A binder at this site on the target, the protein with UniProt accession Q9W197, faced a mixed chemical problem. Helices, short strands and loops placed nonpolar leucine, valine and proline side chains beside charged residues and exposed backbone groups. Covering such a surface means burying the nonpolar parts while replacing the hydrogen bonds that the polar parts would otherwise make with water. Every structure and binding outcome described here came from computation, not from experiment.

The target sequence was: RLRLQDIPALTQDHCRMRDPAEVERIINEFVIGGPERMQIVSDFDYTITKQRTEDGGAVPSSFGIFNACQSLPENFKAETDKLYHKYRPIEIDPHMPIAEKVQYMIEWWTKSGELTSGFPFDQSEIDQIASKYTHALRDRTHEFFADLQRLGIPTLVFSAGLGNSVVSVLRQANVLHPNVKVVSNFLQFRDGLLDGFQQPMIHTFNKNETVLNETSEYYDLVHTRDHIIVMGDSIGDADMASGVPASSHIMKIGFLFDHVEANMKKYMDTFDIVLVDDQTMDVPRTLLSLIEKQHKLNLE

The starting binder, a nanobody (VHH), was: EVQLVESGGGLVQPGGSLRLSCAASGFTISSNYYIGWVRRAPGKGEELVAYIYPSGGSTYYADSVKGRFTISADISKNTAYLQMNSLRVEDTAVYYCARGYPSKYYSWGFDYWGQGTLVTVSS

Structure prediction before any mutation:
Amino acid sequence: RLRLQDIPALTQDHCRMRDPAEVERIINEFVIGGPERMQIVSDFDYTITKQRTEDGGAVPSSFGIFNACQSLPENFKAETDKLYHKYRPIEIDPHMPIAEKVQYMIEWWTKSGELTSGFPFDQSEIDQIASKYTHALRDRTHEFFADLQRLGIPTLVFSAGLGNSVVSVLRQANVLHPNVKVVSNFLQFRDGLLDGFQQPMIHTFNKNETVLNETSEYYDLVHTRDHIIVMGDSIGDADMASGVPASSHIMKIGFLFDHVEANMKKYMDTFDIVLVDDQTMDVPRTLLSLIEKQHKLNLE
Amino acid sequence: EVQLVESGGGLVQPGGSLRLSCAASGFTISSNYYIGWVRRAPGKGEELVAYIYPSGGSTYYADSVKGRFTISADISKNTAYLQMNSLRVEDTAVYYCARGYPSKYYSWGFDYWGQGTLVTVSS
């Protein structure tokens, strides 16, 4: 039976927990179950990608990659920036009820789809731009995804961003292995022209079983893999695995970068582990290592 | 009517080489599809040997074959290949070519499989 004090990655000052005993309990349940009961559900933007590069440079969101494409209409970026500045503060508002936020997220999505309609677009441009950011993934992401593939752990990259960008970055970084699936907003085309996004719409507050229940393969995974690691960088990411049975064990890992002091309490109330200003996959990797190695030792 | 047809299997001595081919029809090999080789040895489960994203050239190899096997694709021939060098007895298996796509509307892993080609490594 593992103790948190014996796991150095989890005792560092930037690794915060509201209830360390519960984290310890979940880790030991994961060890008992082993890799065959595990699944991963992770956001992409600023969860798999870094918030900032080591030299302080910006990392674009998945929509930011799309917005950098040269074949977009001249005013496209300006119009999408207006939408972002209007709706992003609502999305992250700590006081507005989620039910009210949902109405604004639907509005934002609808207007974004309208802007993203009625013109030709060369999808290969996304690959060209994305190639510049394959080095902007969290440190040891390569190793993390390699371990997941080796262990046969299904990994869902669940993103309210732009799936075309997500797929392009992950593929070019050599981490988009067959055990990884991307669920996100993908561009729709009709007669060679952009026609908004494929349905259904995914926003921060419906990233849960509601969107996923349409897939029978996901249901099969939920039934057999009731030990879940959820990774995200926003409060809304905590519910990405809400469709699993009540008997499931879920470890929620939150990456906290912006307005740390102001957001700390809400992140601590929401995530089991909060990682402050951590640009690595070291904590998730440590969990995988414990699950594999201690499970094997217990079977011996 | 997506089809994947493997060829190039056979009997070879340890240390020998074989080249497997996977001819695709019903779709065009693209950067978003990955083509993989999965093997099944007697009494063992499936092992992902290698995969490639053809247009981007991204590849993966299992540790058991790294340095000995090379996966490649020729988009103009709509065909993927597995060059197997320095073969060992433990490489004996039926080798399946398979296709996958990482979007939410496709099966996890691989959605279409070939019929398999037998590779036997024996002295």
């Amino acid at each position: 039976r593992l103790r948190l004090q014996d796991i150095p990655a989890l005792t560092q000052d930037h690794c915060r927990m509201r209830d360390p005993a519960e984290v310890e309990r979940i880790i030991n349940e994961f060890v008992i179950g082993g890799p065959e009961r595990m699944q991963i559900v992770s956001d992409f933007d600023y969860t798999i990608t870094k918030q900032r590069t080591e030299d302080g440079g910006a990392v674009p969101s998945s929509f930011g990659i799309f917005n950098a494409c040269q074949s977009l209409p001249e005013n496209f970026k300006a119009e999408t920036d207006k939408l972002y500045h209007k709706y992003r503060p609502i999305e992250i508002d700590p006081h507005m009820p989620i039910a009210e936020k949902v109405q604004y997220m639907i509005e934002w999505w609808t207007k974004s789809g309208e802007l993203t309609s009625g013109f030709p677009f060369d999808q290969s441009e996304i690959d060209q731009i994305a190639s510049k950011y394959t080095h902007a993934l969290r440190d040891r992401t390569h190793e993390f995804f390699a371990d997941l593939q080796r262990l046969g752990i299904p990994t869902l990259v669940f993103s309210a961003g732009l799936g075309n960008s997500v797929v392009s970055v992950l593929r070019q970084a050599n981490v988009l292995h067959p055990n990884v699936k991307v669920v996100s907003n993908f561009l729709q085309f009709r007669d060679g022209l952009l026609d908004g996004f494929q349905q259904p719409m995914i926003h921060t507050f419906n990233k849960n079983e509601t969107v996923l229940n349409e897939t029978s393969e996901y249901y099969d995974l939920v039934h057999t893999r009731d030990h879940i690691i959820v990774m995200g960088d926003s409060i809304g990411d905590a519910d990405m695995a809400s469709g699993v049975p009540a008997s499931s064990h879920i470890m929620k890992i939150g990456f906290l970068f912006d307005h740390v002091e102001a957001n700390m309490k809400k992140y601590m109330d929401t995530f089991d582990i909060v990682l402050v200003d951590d640009q690595t996959m070291d904590v998730p990797r440590t969990l995988l290592s414990l699950i594999e190695k201690q499970h094997k030792l217990n079977l011996e | 009517e997506v089809q994947l047809v493997e060829s190039g299997g056979g009997l070879v001595q340890p240390g020998g080489s074989l080249r497997l081919s996977c001819a695709a029809s019903g779709f065009t090999i693209s950067s978003n599809y990955y083509i993989g080789w999965v093997r099944r040895a007697p009494g063992k489960g499936e092992e992902l040997v290698a995969y490639i994203y053809p247009s981007g050239g991204s590849t993966y190899y299992a540790d058991s074959v790294k340095g000995r096997f090379t996966i490649s694709a020729d988009i103009s021939k709509n065909t993927a290949y597995l060059q197997m060098n320095s073969l060992r007895v433990e490489d004996t298996a039926v080798y399946y070519c398979a296709r996958g796509y990482p979007s939410k509307y496709y099966s996890w892993g691989f959605d279409y499989w070939g019929q398999g080609t037998l590779v036997t490594v024996s002295s």

Residues were numbered sequentially along each chain, not by an antibody scheme. In the starting model, binder Tyr34, Leu48, Tyr51 and Phe110 gathered around target Pro178, while Tyr53 and Ser58 of CDR2 met target Arg171. In CDR3, Pro102 and Gly109 formed backbone hydrogen bonds with target Val182 and Pro178, respectively, and Trp108 lay against a patch including target Pro154, Lys181 and Leu221. Each trial applied script-chosen substitutions to the template, the best design up to that point.

In trial 1, K104H+Y106R scored above the starting design and became the template. In CDR3, Lys104 had rested on target Val183, and the Tyr106 backbone had hydrogen-bonded to target Lys181. His104 only grazed that lysine, and Arg106 lightly met target Thr215, Glu217 and Leu221. These sparser contacts did not explain the gain.

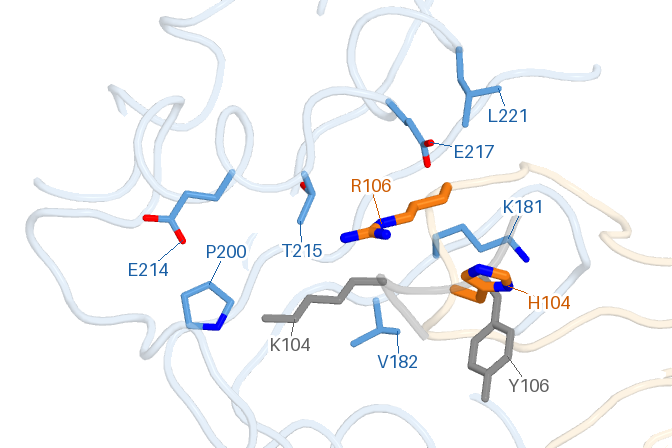
K104H+Y106R, with old side chains in gray, new ones in orange, and target residues including Lys181, Thr215 and Glu217 in blue. Dashes in these pictures mark polar contacts in a single prediction; some don't hold up in repeat predictions, and the text doesn't count them.

Trial 2, S103L+W108F, was disfavored by the calculation. Leu103 added target Val167 to the serine's contact with target Phe186, but Phe108 no longer reached target Thr155, Leu156 or Val180. Binder Leu48 and Phe110 also left target Pro178. The smaller ring may have filled its patch less well, although the leucine's effect could not be separated.

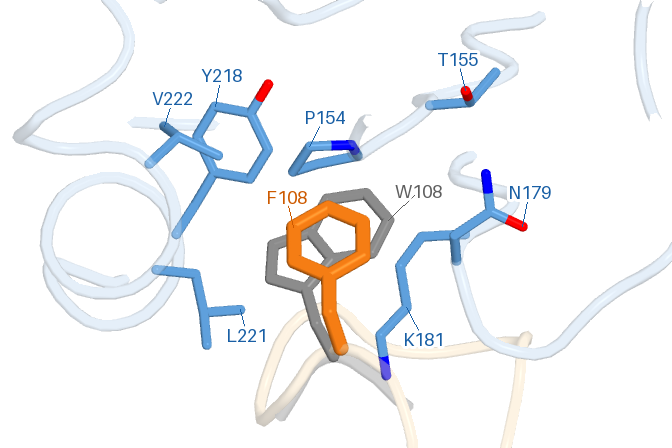
W108F beside target Pro154, Thr155, Lys181 and Leu221.

Y53W+S103L, in trial 3, gave a far poorer predicted binder. Tyr53 had lain against target Arg171 and Leu176 and hydrogen-bonded to the latter's backbone, while Ser103 had touched target Phe186. The variant could not be placed reliably, so loss of the tyrosine hydroxyl and crowding by the larger side chains remained conjectures.

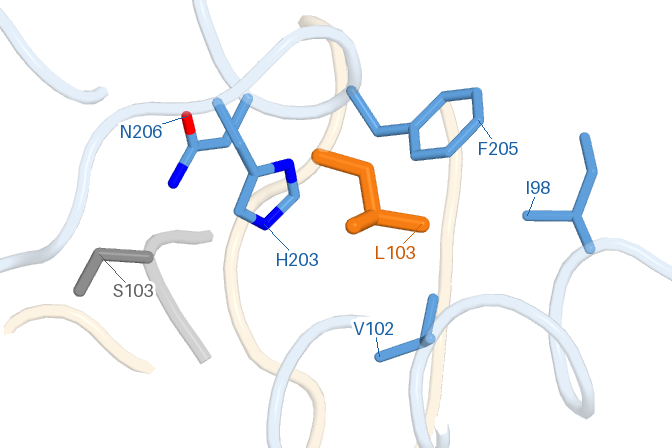
S103L, with the old binder overlaid on the new pose, near target Ile98, His203 and Phe205.

The calculation favored R106Y+S107Q in trial 4, and both substitutions were carried forward. The old CDR3 residues had made only glancing contacts. The restored Tyr106 now rested on target Ser216 and paired its backbone with that of target Glu217, while the Gln107 backbone bonded to target Lys181. Because these were main-chain bonds, the gain may have reflected a better-seated loop.

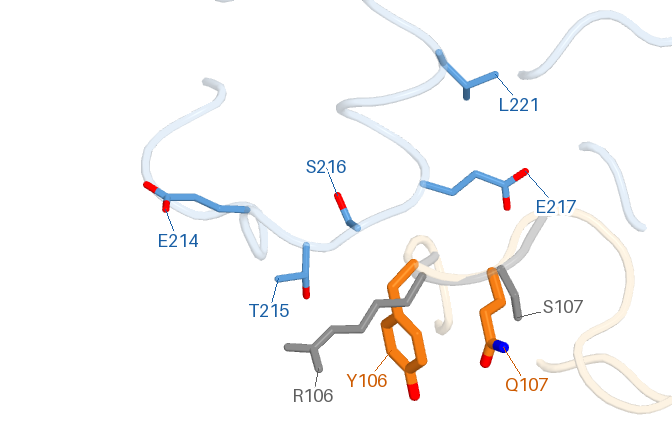
R106Y+S107Q with target Ser216, Glu217 and Leu221.

Trial 5 introduced Y101S+Y105F+Q107S and scored about level with the template, which was kept. Both serines preserved the backbone bonds to target Lys181, suggesting that these did not require large side chains. Phe105 still covered target Lys181 and Val183, but lacked the hydroxyl that had bonded to the backbone of target Asn213, and it exchanged target Leu212, Asn213 and Ser216 for Thr215.

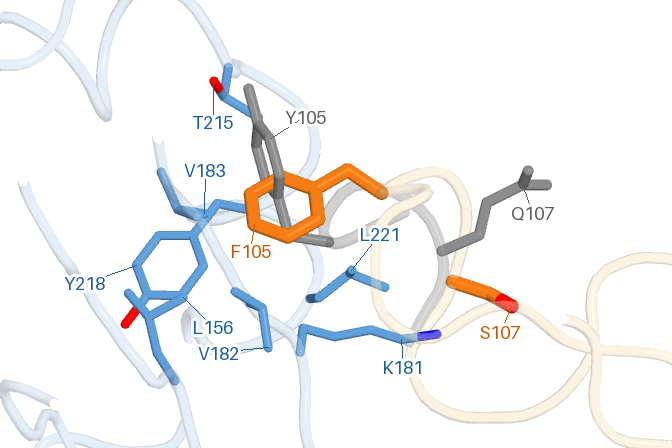
Y105F+Q107S near target Lys181, Val183 and Thr215.

In trial 6, Y105M+W108Y scored far below the template. The flexible Met105 only skimmed the surface that the tyrosine ring had covered. Tyr108 gained target Glu217 but lost target Thr155, Leu156 and Lys181, along with the indole's hydrogen bond to the backbone of target Asn179. Poorer packing at either or both CDR3 positions was a plausible cause.

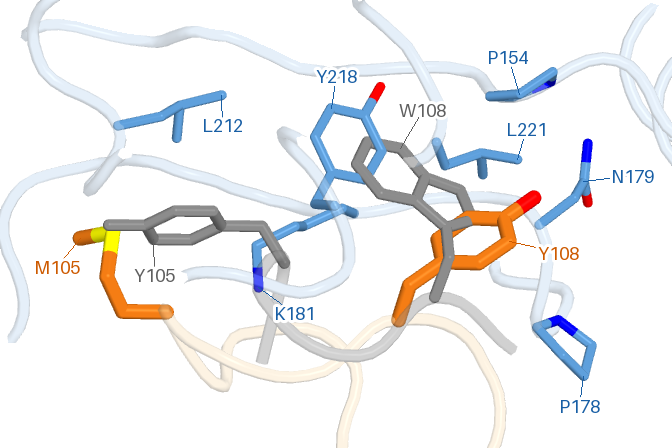
Y105M+W108Y among target Pro154, Asn179, Lys181 and Leu212.

S31R+Y101S+Q107S left the prediction essentially unchanged in trial 7 and was not adopted. In CDR1, where Ser31 had lacked a stable partner, Arg31 reached target Gln123 and formed a salt bridge with target Asp127. The new serines again kept the backbone bonds to target Lys181. Losses elsewhere, including the bond from binder Tyr34 to that lysine, may have offset the added contacts.

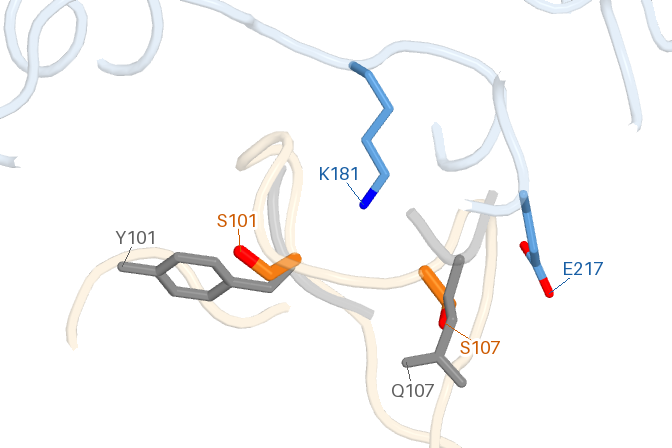
Y101S+Q107S with target Lys181 and Glu217.

Trial 8, Y105F+W108F, was strongly disfavored. Tyr105 and Trp108 had combined broad packing with hydrogen bonds to the backbones of target Asn213 and Asn179, which phenylalanine side chains cannot make. No dependable model of the new complex emerged. Since Phe105 had been tolerated in trial 5, suspicion fell on the loss of Trp108 or on the combination.

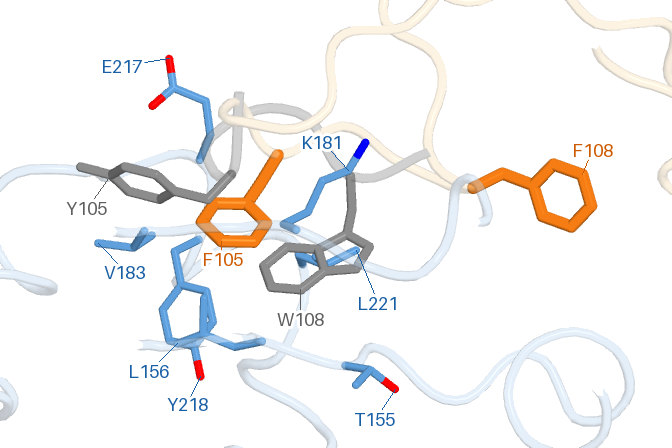
Y105F+W108F near target Thr155, Lys181, Val183 and Tyr218.

With G100D+Y101S+Q107S, trial 9 produced a much poorer predicted binder whose position on the target was uncertain. The serine pair had been tolerated twice, which pointed toward Asp100. Gly100 had made no lasting target contact, so a charged side chain there may have disturbed the shape of CDR3.

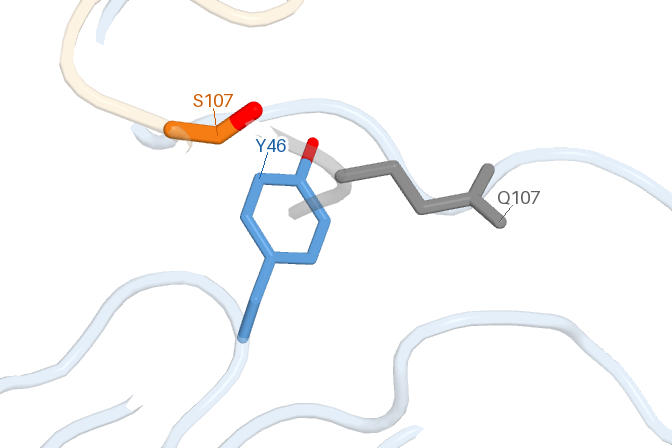
Q107S, with the old binder superposed on the new pose, beside target Tyr46.

In trial 10, S58N+Y101S+Q107S was favored and became the template. Ser58 had hydrogen-bonded to the backbone of target Arg171. Asn58 kept that bond, lay against the arginine, and added bonds to its side chain and to target Asn174, as suits an amide that can both donate and accept. Positions 101 and 107 retained their backbone bonds to target Lys181, making Asn58 the likeliest contributor, although it was not tested alone.

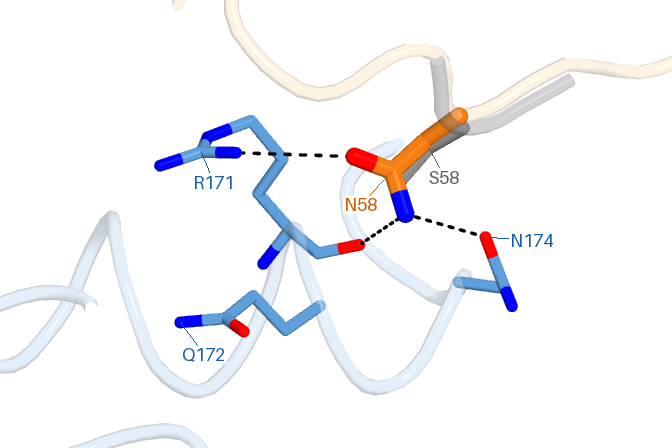
S58N with target Arg171, Gln172 and Asn174.

Trial 11 combined N58D+S103M+S107W+W108F and scored far below the template. Asp58 replaced the amide's hydrogen bonds with a salt bridge to target Arg171, Met103 stayed on target Phe186, and Trp107 reached target Asp220. Phe108 kept the tryptophan's partners and added target Val180 and Lys181. These local contacts did not explain the drop, though binder Tyr34, Pro102 and Tyr105 all lost interactions, hinting at a wider shift.

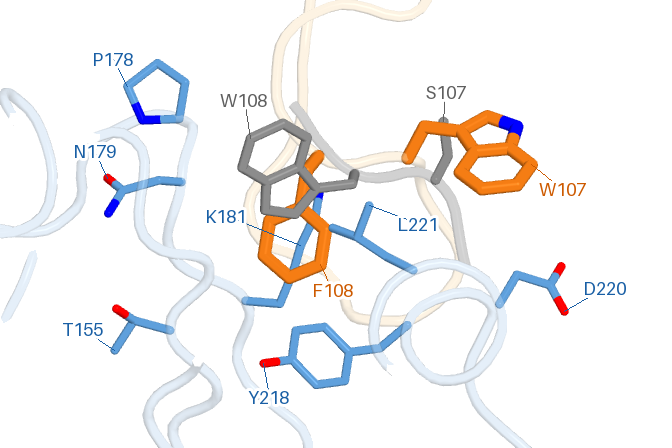
S107W+W108F beside target Asn179, Lys181, Asp220 and Leu221.

The calculation was indifferent to S55E+S103V+Y106R in trial 12, and the template stood. Glu55 lost the serine's faint contact with target Arg171 despite their opposite charges, and Val103 remained on target Phe186. Arg106 traded the tyrosine's backbone bonds with target Glu217 and Tyr218 for a salt bridge to that glutamate, possibly an even exchange.

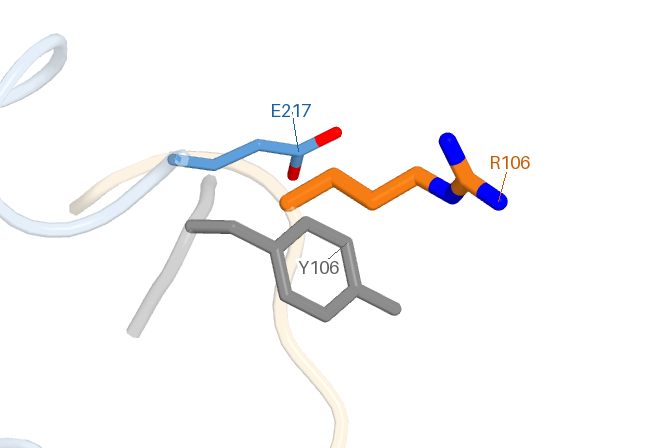
Y106R and target Glu217, with the old binder laid over the new pose.

Trial 13, G56S+S101W+P102Y+Y106H, was heavily disfavored and yielded no trustworthy binding geometry. Gly56 had only brushed target Arg171, but the other residues had made backbone bonds to target Lys181, Val182, Glu217 and Tyr218. Pro102 had also sat against target Val167 and Leu176. Replacing this rigid residue and enlarging its neighbor could have deformed CDR3, but no single cause was isolated.

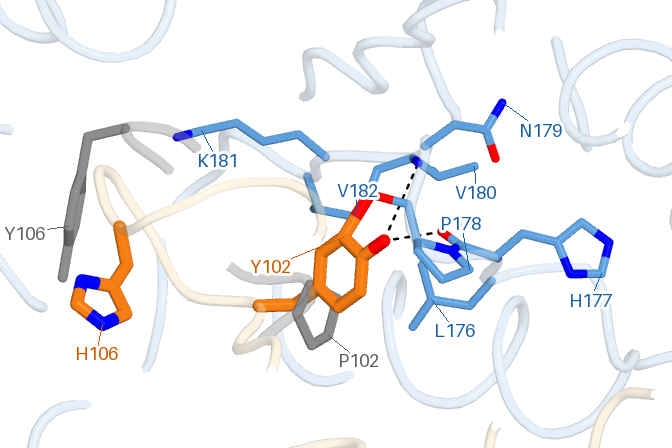
P102Y+Y106H with the target segment from Leu176 to Val182.

I29F+G56S+S103V+H104N+Y106R scored slightly above the template in trial 14 and replaced it. Position 29 stayed off the target, position 56 still skimmed target Arg171, and Val103 kept the contact with target Phe186. Asn104 made a backbone bond to target Lys181, which the histidine had only grazed. Arg106 rested on target Ser216 and retained the backbone pairing with target Glu217, though not Tyr218. The small gain could not be assigned to any one substitution.

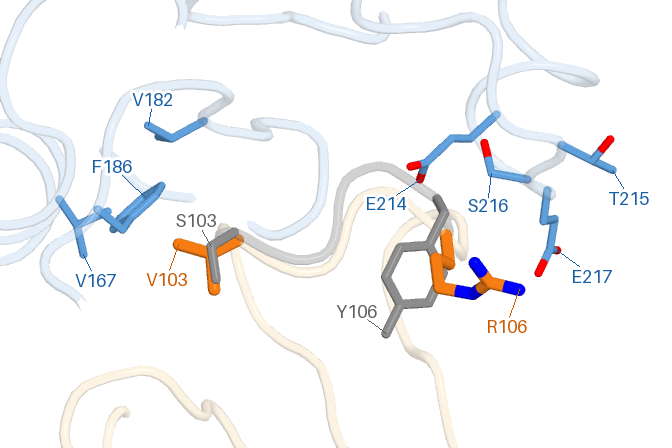
S103V+Y106R near target Val167, Phe186, Ser216 and Glu217.

In trial 15, N58D+Y60W+N104H was neither favored nor disfavored and was set aside. Asp58 gained a salt bridge to target Arg171 but gave up the bond to target Asn174. In CDR2, Trp60 lay against target Gln149 and hydrogen-bonded to it, where the tyrosine had scarcely reached. His104 lost the backbone bond to target Lys181, so gains and losses may have canceled.

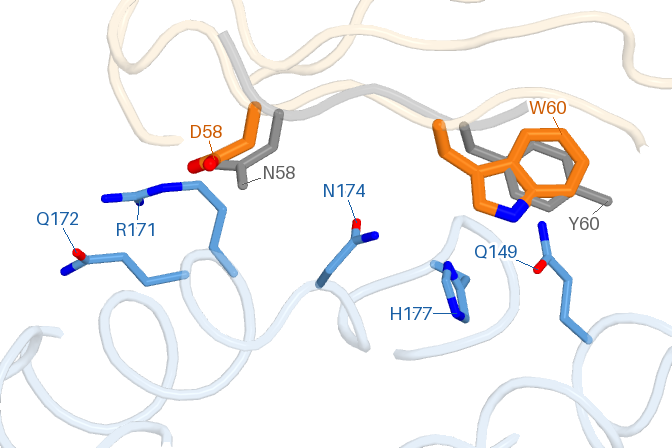
N58D+Y60W with target Gln149, Arg171 and Asn174.

Trial 16 made N58T+S101Q+V103L+N104E, a far poorer predicted binder. Thr58 held target Asn174 but left target Arg171, and Glu104 lost the backbone bond to target Lys181 without forming a salt bridge. Gln101 and Leu103 kept their predecessors' contacts, while binder Arg106 lost its backbone pairing with target Glu217. The penalty may have been spread over both CDR2 and CDR3.

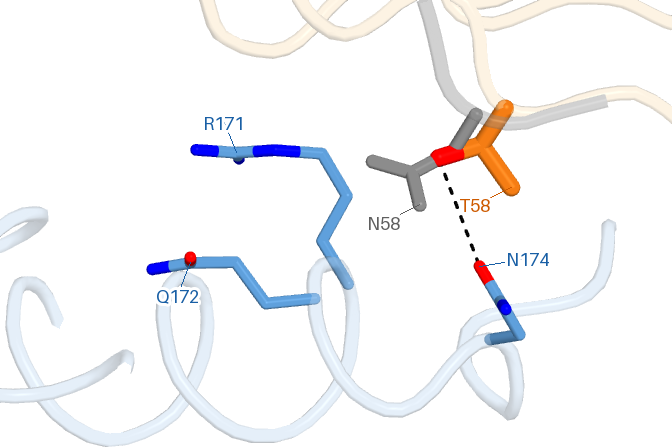
N58T beside target Arg171, Gln172 and Asn174.

Y34M+S56E+N58Q+S101W scored below the template in trial 17. Met34 stayed on target Pro178 and added target His177, Glu56 formed a salt bridge with target Arg171, and Trp101 kept the backbone bond to target Lys181. However, the longer Gln58 missed target Asn174, and binder Tyr105 and Arg106 lost contacts with target Val183, Ser216 and Glu217. These losses perhaps outweighed the new charge pair.

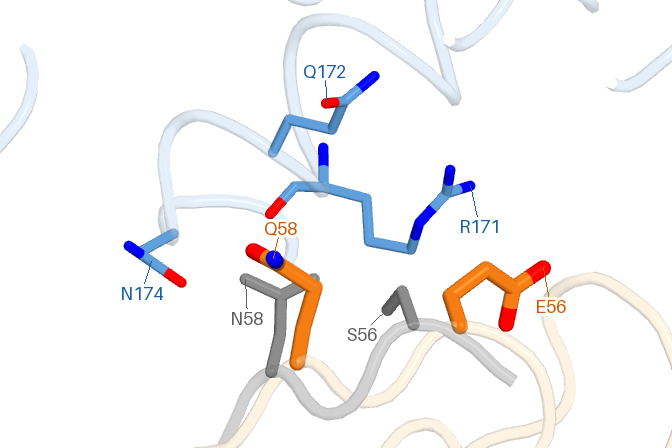
S56E+N58Q near target Arg171, Gln172 and Asn174.

In trial 18, Y60W+R99K+N104H+Y105W gave a better predicted binder and was adopted. Trp60 again lay against target Gln149 and bonded to it, position 99 remained out of contact, and His104 let go of target Lys181. Trp105 kept target Lys181 and Tyr218 while exchanging Val183 and Leu212 for Ser216 and Leu221. Binder Trp108 spread onto target Thr155, Leu156 and Val222, although binder Arg106 and Ser107 lost backbone bonds. Broader aromatic packing plausibly explained the gain, but neither new tryptophan was tested alone.

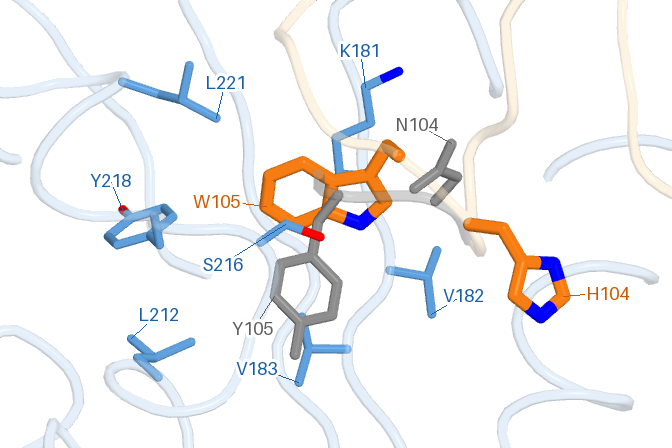
N104H+Y105W among target Lys181, Ser216, Tyr218 and Leu221.

The trial 18 design was the best overall and scored far above the start, from which it differed by I29F+G56S+S58N+Y60W+R99K+Y101S+S103V+K104H+Y105W+Y106R. Its interface was predicted with confidence, and its sequence was: EVQLVESGGGLVQPGGSLRLSCAASGFTFSSNYYIGWVRRAPGKGEELVAYIYPSSGNTWYADSVKGRFTISADISKNTAYLQMNSLRVEDTAVYYCAKGSPVHWRSWGFDYWGQGTLVTVSS

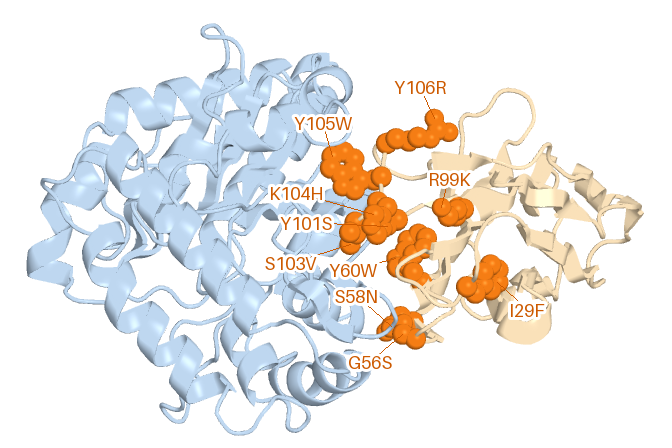
The whole final complex, with the target in pale blue, the binder in pale orange, and side chains that differ from the start as orange spheres.

Taken together, the predictions favored a CDR3 that combined large aromatic side chains with backbone hydrogen bonds. Binder Trp108 covered the patch around target Pro154, Leu156 and Leu221, with another aromatic residue at position 105 alongside target Lys181 and Tyr218. The backbones of binder Ser101, Pro102 and Gly109 engaged target Lys181, Val182 and Pro178, and a compact serine or valine at position 103 suited target Phe186. Binder Tyr34, Tyr51, Tyr53 and Phe110 enclosed the target loop from Leu176 to Pro178. In CDR2, the preferred design used asparagine at position 58 to span target Arg171 and Asn174, and tryptophan at position 60 to reach target Gln149.

The predictions disfavored every variant with a smaller ring at binder position 108, leucine or methionine at 103, or a replacement for Tyr53, Gly100 or Pro102, although each of these came with other substitutions. No variant in which a substituted residue formed a new salt bridge scored above its template. The calculation therefore favored preserving aromatic packing and the fit of the CDR3 backbone over adding charge pairs at the edge of the site.